# Changing a minibinder against Host specificity protein A

Target, Host specificity protein A (possibly a single domain): MSKFFVEYTHRKSGDGFQSHTLYQAINYHYCKRDYAQALDVHKFIRDFDRFDYEIFDEHGNHAAYFSLTLSEDMHLGKVASYIALFVVPKYRGNKEIAKLIKWYSERFAKTFGAKYIAKVKHVSPLKRIETYKEVK

Starting binder: SERKRRIEEIAREGLEAVDRIEKKDLTENKRKYAKMARRVLERARERARKGEDLEETEEAAENQRDRVRRKLDALETGSADASDSLWRVDEV

Here is the predicted structure of the unmutated complex.
């Protein structure tokens, strides 16, 4: 029996959140923030040509969402970048969720010719480290 | 309880929409989505009968019912929301 379901959709720049599930996943991430901020995040994500991924547990509850786009780096060429990545608190640290995110991210990169995936580590509010993992 | 009854009604409404979707001439993606949606809704009904995590169960059932109703409407009206790319789902 499947433990998770993954829905994914290519959305072009300007295509809104026509999926109730994606809209709800983003709102879940920002439910503890005001509604205007949630709207701004939705507008920001909408402007990308992107793939949106939604992970649900076996009961249909949200477990994670992430969105991937391609960018060009002057030194690295095509890079797969996360526009958004959120794991529902219940599922933080879950190894299966981490494996799914990795697998779909690497598949996206391979499909669209990105040699690297950009990963961001937030060290402090004013400092982040961006590293690039080579896709083999 | 009242929440159990709501969940059962929501699941019934969702399953009715899934039944109507399954009567259409479906691509493989749409058929897979309908199968997944049916399983989610049937599980919600089972969990409601057992009294398990009723708030979560109601939310999951509502989400799935609303999604299948929108997809059914798109199929019946021929809208862009019936695009096959909006039905992609993998079970893992």
């Amino acid at each position: 029996m499947s433990k998770f379901f993954v829905e994914y959709t290519h959305r072009k720049s300007g295509d809104g959140f026509q999926s109730h599930t994606l809209y709800q996943a983003i709102n879940y991430h920002y439910c503890k923030r005001d509604y205007a901020q949630a709207l701004d995040v939705h507008k920001f994500i909408r402007d990308f040509d992107r793939f949106d991924y939604e992970i649900f547990d076996e009961h249909g509850n949200h477990a994670a969402y992430f969105s991937l786009t391609l960018s060009e780096d002057m030194h690295l060429g095509k890079v797969a970048s996360y526009i958004a990545l959120f794991v529902v608190p219940k599922y933080r640290g879950n190894k299966e969720i981490a494996k799914l995110i990795k697998w779909y991210s690497e598949r996206f990169a391979k499909t669209f010719g990105a040699k690297y995936i950009a990963k961001v580590k937030h060290v402090s509010p004013l400092k982040r480290i961006e590293t690039y993992k080579e896709v083999k | 309880s009242e929440r159990k009854r709501r969940i059962e009604e929501i699941a019934r409404e969702g399953l009715e929409a899934v039944d109507r979707i399954e009567k259409k001439d479906l691509t493989e993606n749409k058929r897979k989505y309908a199968k997944m949606a049916r399983r989610v809704l049937e599980r919600a009904r089972e969990r409601a009968r057992k009294g398990e995590d009723l708030e979560e169960t109601e939310e999951a059932a509502e989400n799935q019912r609303d999604r299948v109703r929108r997809k059914l409407d798109a199929l019946e009206t021929g809208s862009a929301d019936a695009s096959d790319s909006l039905w992609r789902v993998d079970e893992v």

All structures and binding changes described here were predicted by a computational model, and none was observed experimentally.

## Asn63 to Ser, Arg67 to Phe, Asp81 to Thr, Val89 to Trp

In the binder's third helix, Asn63 grazed target His62, while Arg67 formed a salt bridge with target Glu7 and a hydrogen bond with target Thr21. Strand residue Val89 also lay against that glutamate, and loop residue Asp81 had no lasting contact.

Together, the changes were predicted to strongly disfavor binding, and the model could not place the candidate reliably. Surrounding a charged target residue with aromatics while removing its partner may have been costly.

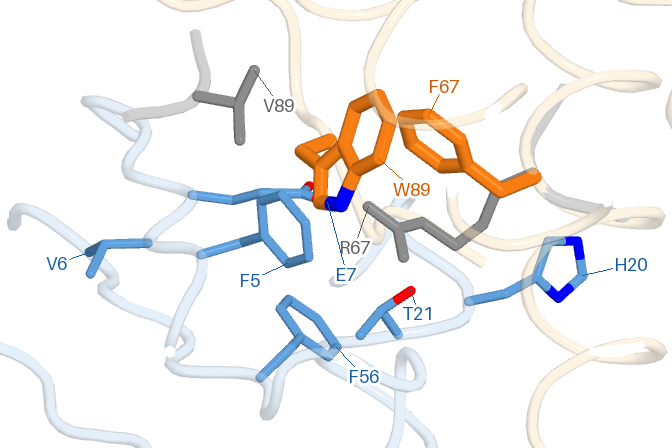
Val89 to Trp and Arg67 to Phe, overlaid on the parent's pose near target Phe5, Glu7 and Thr21, with old side chains gray, new ones orange and target residues blue. Here and below, any dashes link polar atoms that lie close in one sampled model; the text goes by what most predictions agree on, which may be fewer bonds.

## Arg43 to Lys, Arg88 to Ile

Arg43, in the binder's second helix, rested on target His59, and loop residue Arg88 on target Tyr8.

This candidate was predicted to be a far worse binder than the parent sequence, with no dependable pose. Lysine keeps the charge but lacks arginine's flat guanidinium group, which may have suited the histidine, though either change could have been responsible.

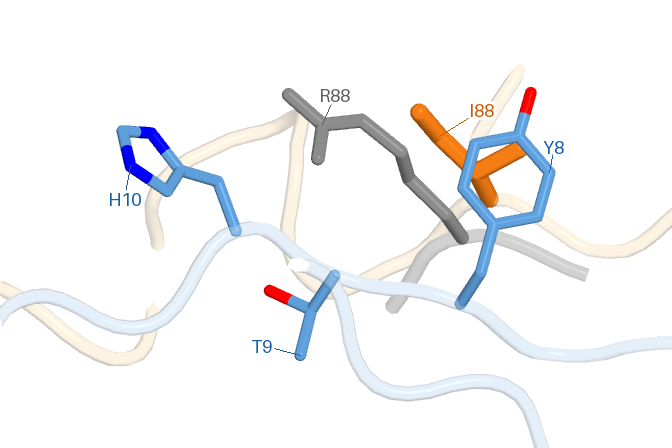
Arg88 to Ile beside target Tyr8, Thr9 and His10.

## Arg39 to Tyr, Glu91 to Gln

Binder Arg39 (second helix) and Glu91 (strand) both touched target Phe5, and Glu91 also hydrogen-bonded to target Ser2.

The candidate's predicted binding underperformed the parent sequence. Both new residues still met the phenylalanine, and binder Arg67 gained contact with target Phe56, but the bond to the serine disappeared. That loss may have contributed.

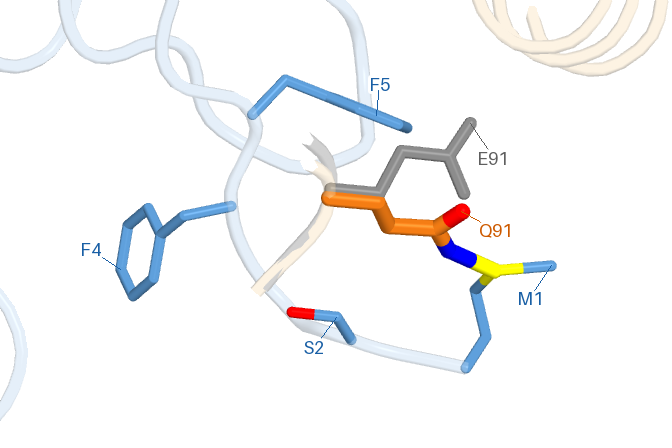
Glu91 to Gln near target Ser2, Phe4 and Phe5.

## Arg47 to Met, Ala80 to Ser

Binder Arg47, in the second helix, leaned on target His59. Loop residue Ala80 had no regular partner.

In the model, the candidate behaved as a severely compromised binder whose position was uncertain. Arg47 was the likelier cause, since only it had a contact to lose.

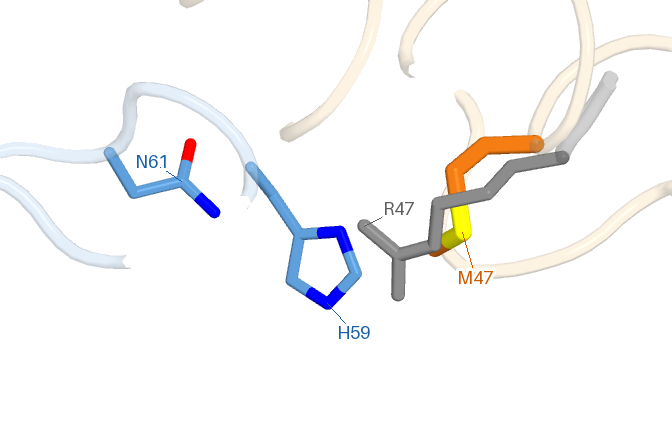
Arg47 to Met beside target His59 and Asn61.

## Val40 to Glu, Arg88 to Asn

From the binder's second helix, Val40 nestled against target Phe5 and Gly60, while Arg88 touched target Tyr8.

When these changes entered the parent sequence, predicted binding declined sharply and no convincing complex emerged. A carboxylate was probably a poor fit for valine's snug, nonpolar site.

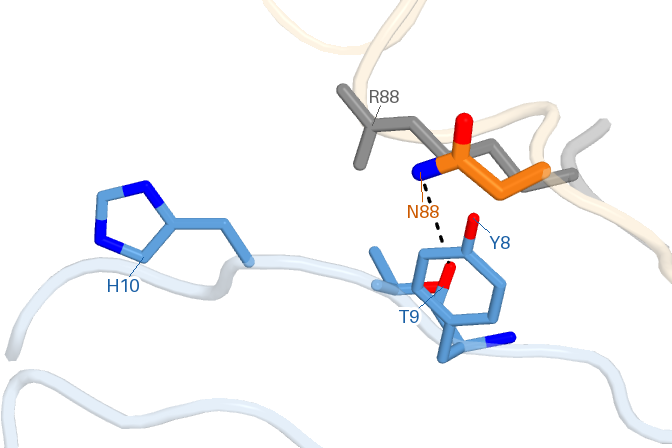
Arg88 to Asn near target Tyr8, Thr9 and His10.

## Glu9 to Arg, Lys30 to Gln, Glu59 to Phe, Leu86 to Ala

Binder Glu9, Lys30 and Glu59, in the first, second and third helices respectively, made no persistent target contact. Loop residue Leu86 rested on target Thr9.

The predicted interaction benefited, and this candidate became the parent sequence. Phe59 now lay against His20 and Gln24 on a target helix. Arg9 and Gln30 stayed out of contact, Ala86 only brushed the threonine, and binder Val40 loosened from target Gly60. The ring's added packing was a plausible source of the gain, but it was not tested alone.

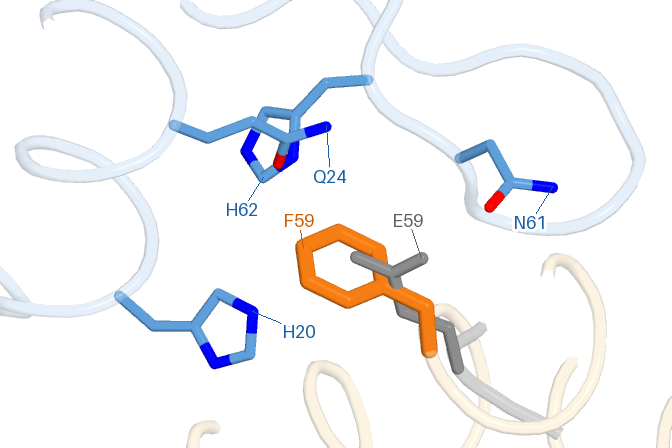
Glu59 to Phe with target His20, Gln24, Asn61 and His62.

## Val40 to Thr, Ala86 to Val

Binder Val40 now lightly touched target Phe5, His59 and Gly60, and Ala86 skimmed target Thr9.

The pair was predicted to disfavor binding heavily, leaving no trustworthy pose. Threonine nearly matches valine's shape, so, as with glutamate, polarity at position 40 may have been the problem. An effect of Val86 could not be excluded.

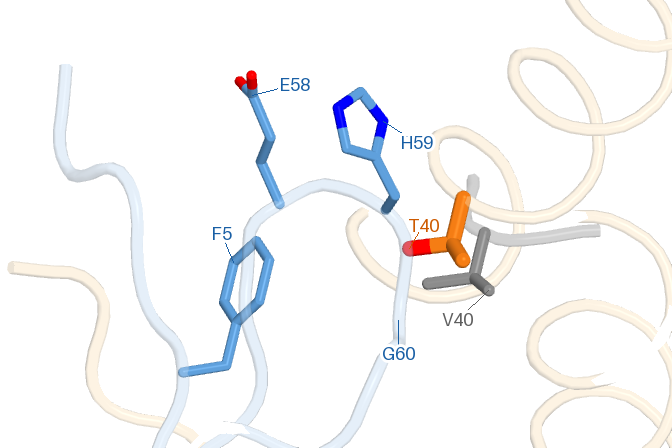
Val40 to Thr among target Phe5, Glu58, His59 and Gly60.

## Arg9 to Glu, Phe59 to Glu, Ala86 to Gly, Arg88 to Ile

Binder Arg9 had no target partner, Phe59 covered target His20 and Gln24, Ala86 grazed target Thr9, and Arg88 touched target Tyr8.

The candidate was predicted to be about as good a binder as the parent sequence, which was retained. Glu59 merely brushed target Asn61, but Ile88 kept the tyrosine contact and added a backbone-to-backbone hydrogen bond with it. Binder Glu56 also gained a backbone hydrogen bond with target Asn61. These gains may have offset the lost ring. The tolerance of Ile88 also pointed toward Lys43 as the cause of the earlier loss.

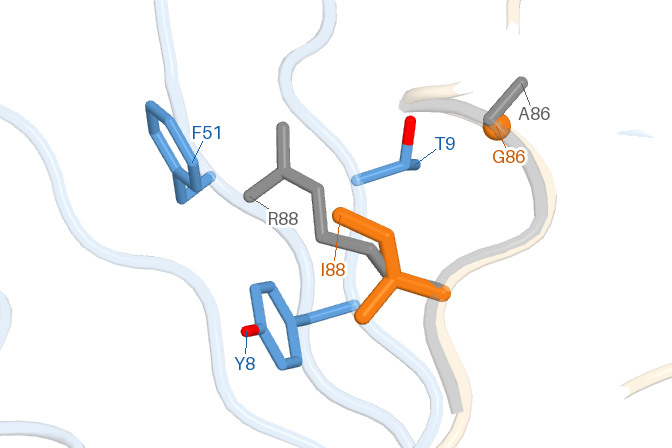
Arg88 to Ile and Ala86 to Gly near target Tyr8, Thr9 and Phe51.

## Ala34 to Val, Arg88 to Ala

Ala34, in the binder's second helix, did not engage the target, whereas Arg88 lay on target Tyr8.

Modelled binding underperformed the parent sequence. Ala88 touched the tyrosine and bonded to its backbone, and binder Val40 regained target Gly60, so the contacts did not explain the decline. Val34 made no contact, but its branched side chain may have strained the helix.

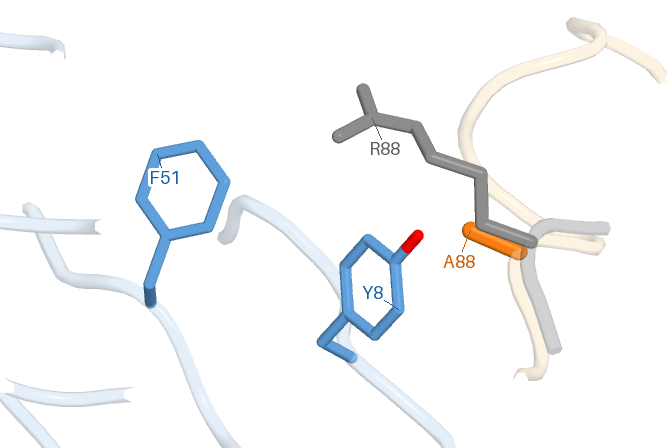
Arg88 to Ala with target Tyr8 and Phe51.

## Arg43 to Leu, Arg67 to Met

Binder Arg43 touched target His59 and hydrogen-bonded to the backbone of target Glu58. Binder Arg67 formed salt bridges with target Glu7 and Glu54.

The candidate behaved as a badly compromised binder in the prediction and could not be positioned with confidence. Neither nonpolar replacement could supply the charge or hydrogen bonds that this acidic surface seemed to need.

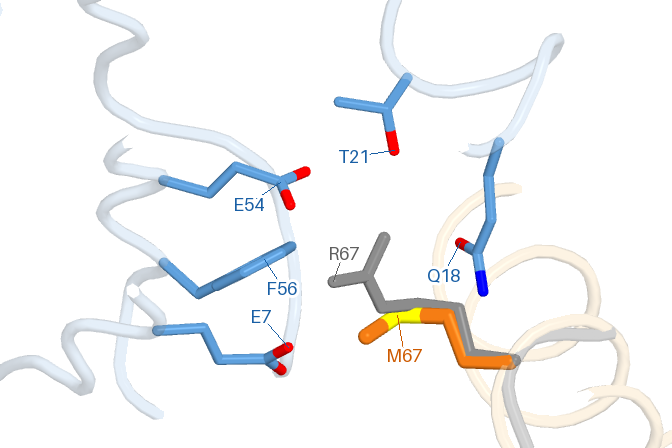
Arg67 to Met, overlaid on the parent's pose near target Glu7, Glu54 and Phe56.

## Phe59 to Gln, Asp90 to His

Binder Phe59 contacted target His20 and Gln24. Strand residue Asp90 paired with the backbone of target Val6 and both touched and hydrogen-bonded to target Tyr104.

With these changes, predicted binding fell steeply and the pose became unreliable. Because the ring at position 59 had been dispensable in another candidate, suspicion fell on the bulkier His90, which may have disturbed the strand pairing.

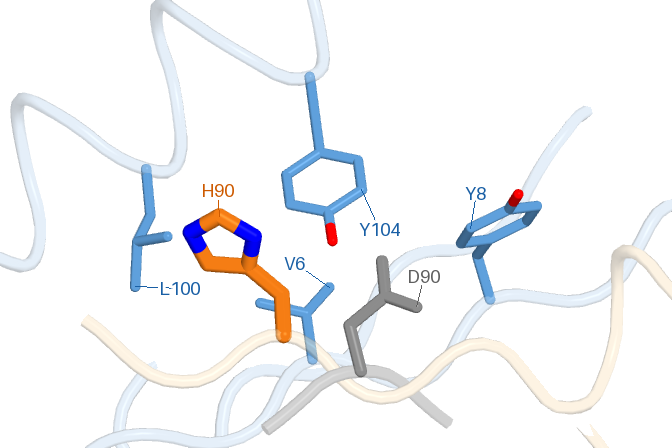
Asp90 to His among target Val6, Tyr8, Leu100 and Tyr104.

## Arg67 to Ile, Arg88 to Gly

Binder Arg67 bridged target Glu7 and Glu54, and Arg88 rested on target Tyr8.

The predicted interaction suffered greatly, with no credible arrangement of the chains. Losing the salt bridges was a likely cause, and glycine may also have loosened the loop leading into the strand.

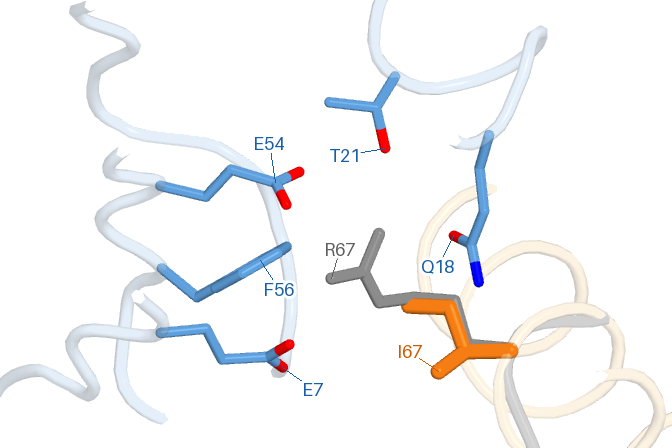
Arg67 to Ile, overlaid on the parent's pose near target Glu7, Thr21 and Glu54.

## Arg47 to Met, Phe59 to Ser, Ala60 to Ser, Val89 to Lys

Binder Arg47 touched target His59, and Phe59 met target His20 and Gln24. Ala60, in the third helix, sat against target Gly60, and Val89 against target Phe5 and Glu7.

These changes were predicted to strongly disfavor binding, and placement was uncertain. Nonpolar contact residues had turned polar and Arg47 was gone again, so the damage may have been shared.

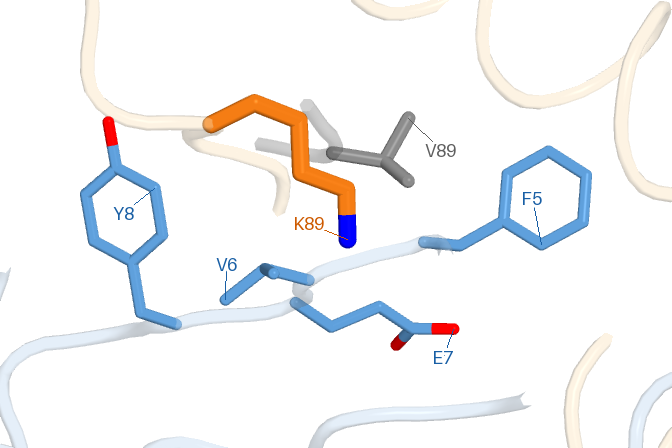
Val89 to Lys, overlaid on the parent's pose near target Phe5, Glu7 and Tyr8.

## Arg47 to Lys, Glu56 to Gln, Arg67 to Ile, Glu91 to Pro

Binder Arg47 contacted target His59. Glu56, in the third helix, paired with target Lys90, and Arg67 with target Glu7 and Glu54. Glu91 engaged target Ser2 and Phe5.

The model rated this a much worse binder than the parent sequence and found no firm pose. Removing salt bridges of both polarities probably hurt, and proline could have distorted the strand.

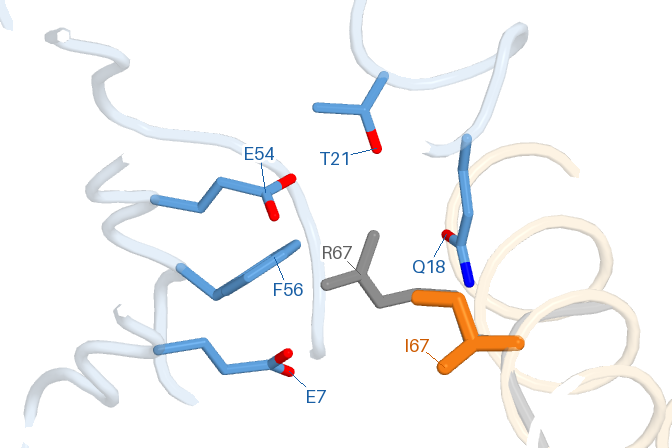
Arg67 to Ile, overlaid on the parent's pose beside target Glu7, Glu54 and Phe56.

## Arg39 to Lys, Phe59 to Met, Ala60 to Met, Arg67 to Thr

Binder Arg39 lay on target Phe5, Phe59 on target His20 and Gln24, and Ala60 on target Gly60. Arg67 held target Glu7 and Glu54.

Predicted binding fell far short of the parent sequence, without a well-defined complex. Besides the loss of Arg67, methionine may have been too large for the close approach at position 60.

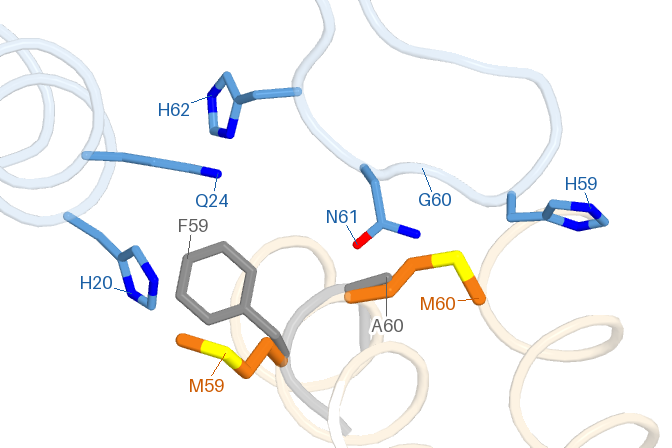
Phe59 to Met and Ala60 to Met, overlaid on the parent's pose near target His20, Gln24 and Gly60.

## Gln64 to Leu, Arg88 to Ala

Gln64, in the binder's third helix, had no stable target contact, and Arg88 touched target Tyr8.

The candidate behaved as an improved binder in the model and became the parent sequence. Ala88 kept the tyrosine contact and bonded to its backbone. Binder Glu56 gained a hydrogen bond to target Asn61 but approached the like-charged target Asp57. Binder Arg67 lost its bridge to target Glu54 and settled against target Phe56.

Leu64 made no target contact, though it may have steadied its helix. Since Ala88 had made the same backbone bond in the poorer Val34 candidate, the accompanying change apparently mattered.

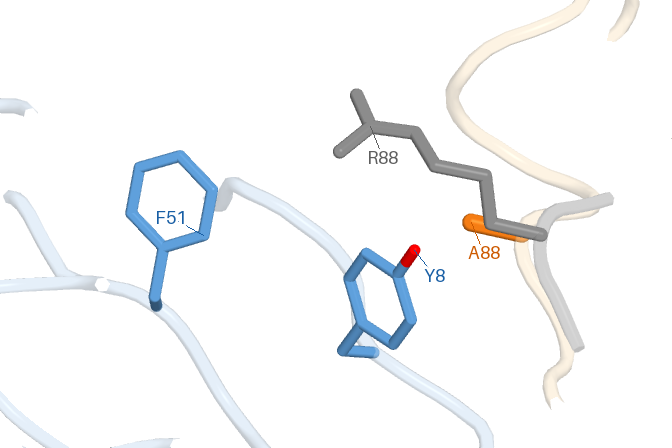
Arg88 to Ala beside target Tyr8 and Phe51.

## Lys23 to Glu, Glu42 to Arg

Neither Lys23, in the binder's first helix, nor Glu42, in its second, had a consistent target contact.

When both charges were reversed, predicted binding held roughly steady, and the parent sequence was kept. The new residues also stayed clear of the target, which probably explained the indifference.

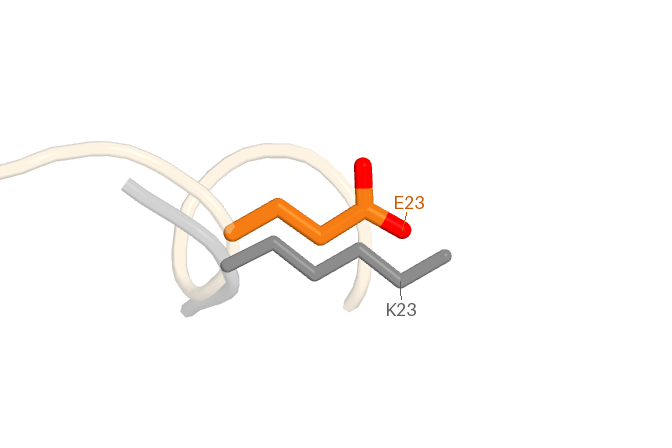
Lys23 to Glu, with no target residue near enough to be drawn.

## What the predictions favored

The best design carried Glu9 to Arg, Lys30 to Gln, Glu59 to Phe, Gln64 to Leu, Leu86 to Ala and Arg88 to Ala. It was predicted to bind far better than the starting binder, with a confidently modelled interface.

Final binder: SERKRRIERIAREGLEAVDRIEKKDLTENQRKYAKMARRVLERARERARKGEDLEETEFAAENLRDRVRRKLDALETGSADASDSAWAVDEV

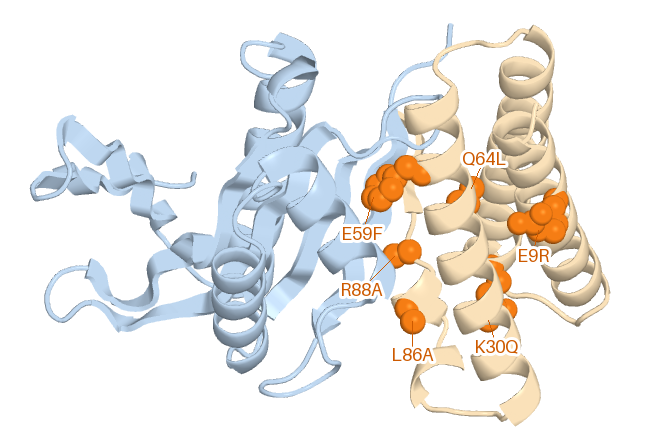
The whole final complex, with the target pale blue, the binder pale orange and side chains that differ from the start as orange spheres.

The predictions favored a binder whose end paired with the target's first strand, through backbone bonds from Ala88, Asp90 and Val92 to target Tyr8, Val6 and Phe4. Position 88 did not need its long arginine, whereas Asp90 also offered an acceptor to target Tyr104. Nonpolar binder Met36, Val40 and Val89 covered target Phe5, small Ala60 fitted against target Gly60, and aromatic Phe59, though not indispensable, finished against target Gln24 and Tyr28.

Complementary charges completed the interface: binder Arg67 with target Glu7, binder Arg43 with target Glu58, and binder Glu56 with target Lys90, while binder Arg47 rested on target His59.

The predictions argued against replacing the binder's arginines at 43, 47 or 67, putting polar residues at 40, enlarging 60, or disturbing the strand at 89 to 91. Each was tried only alongside other changes, so these cautions remained inferences.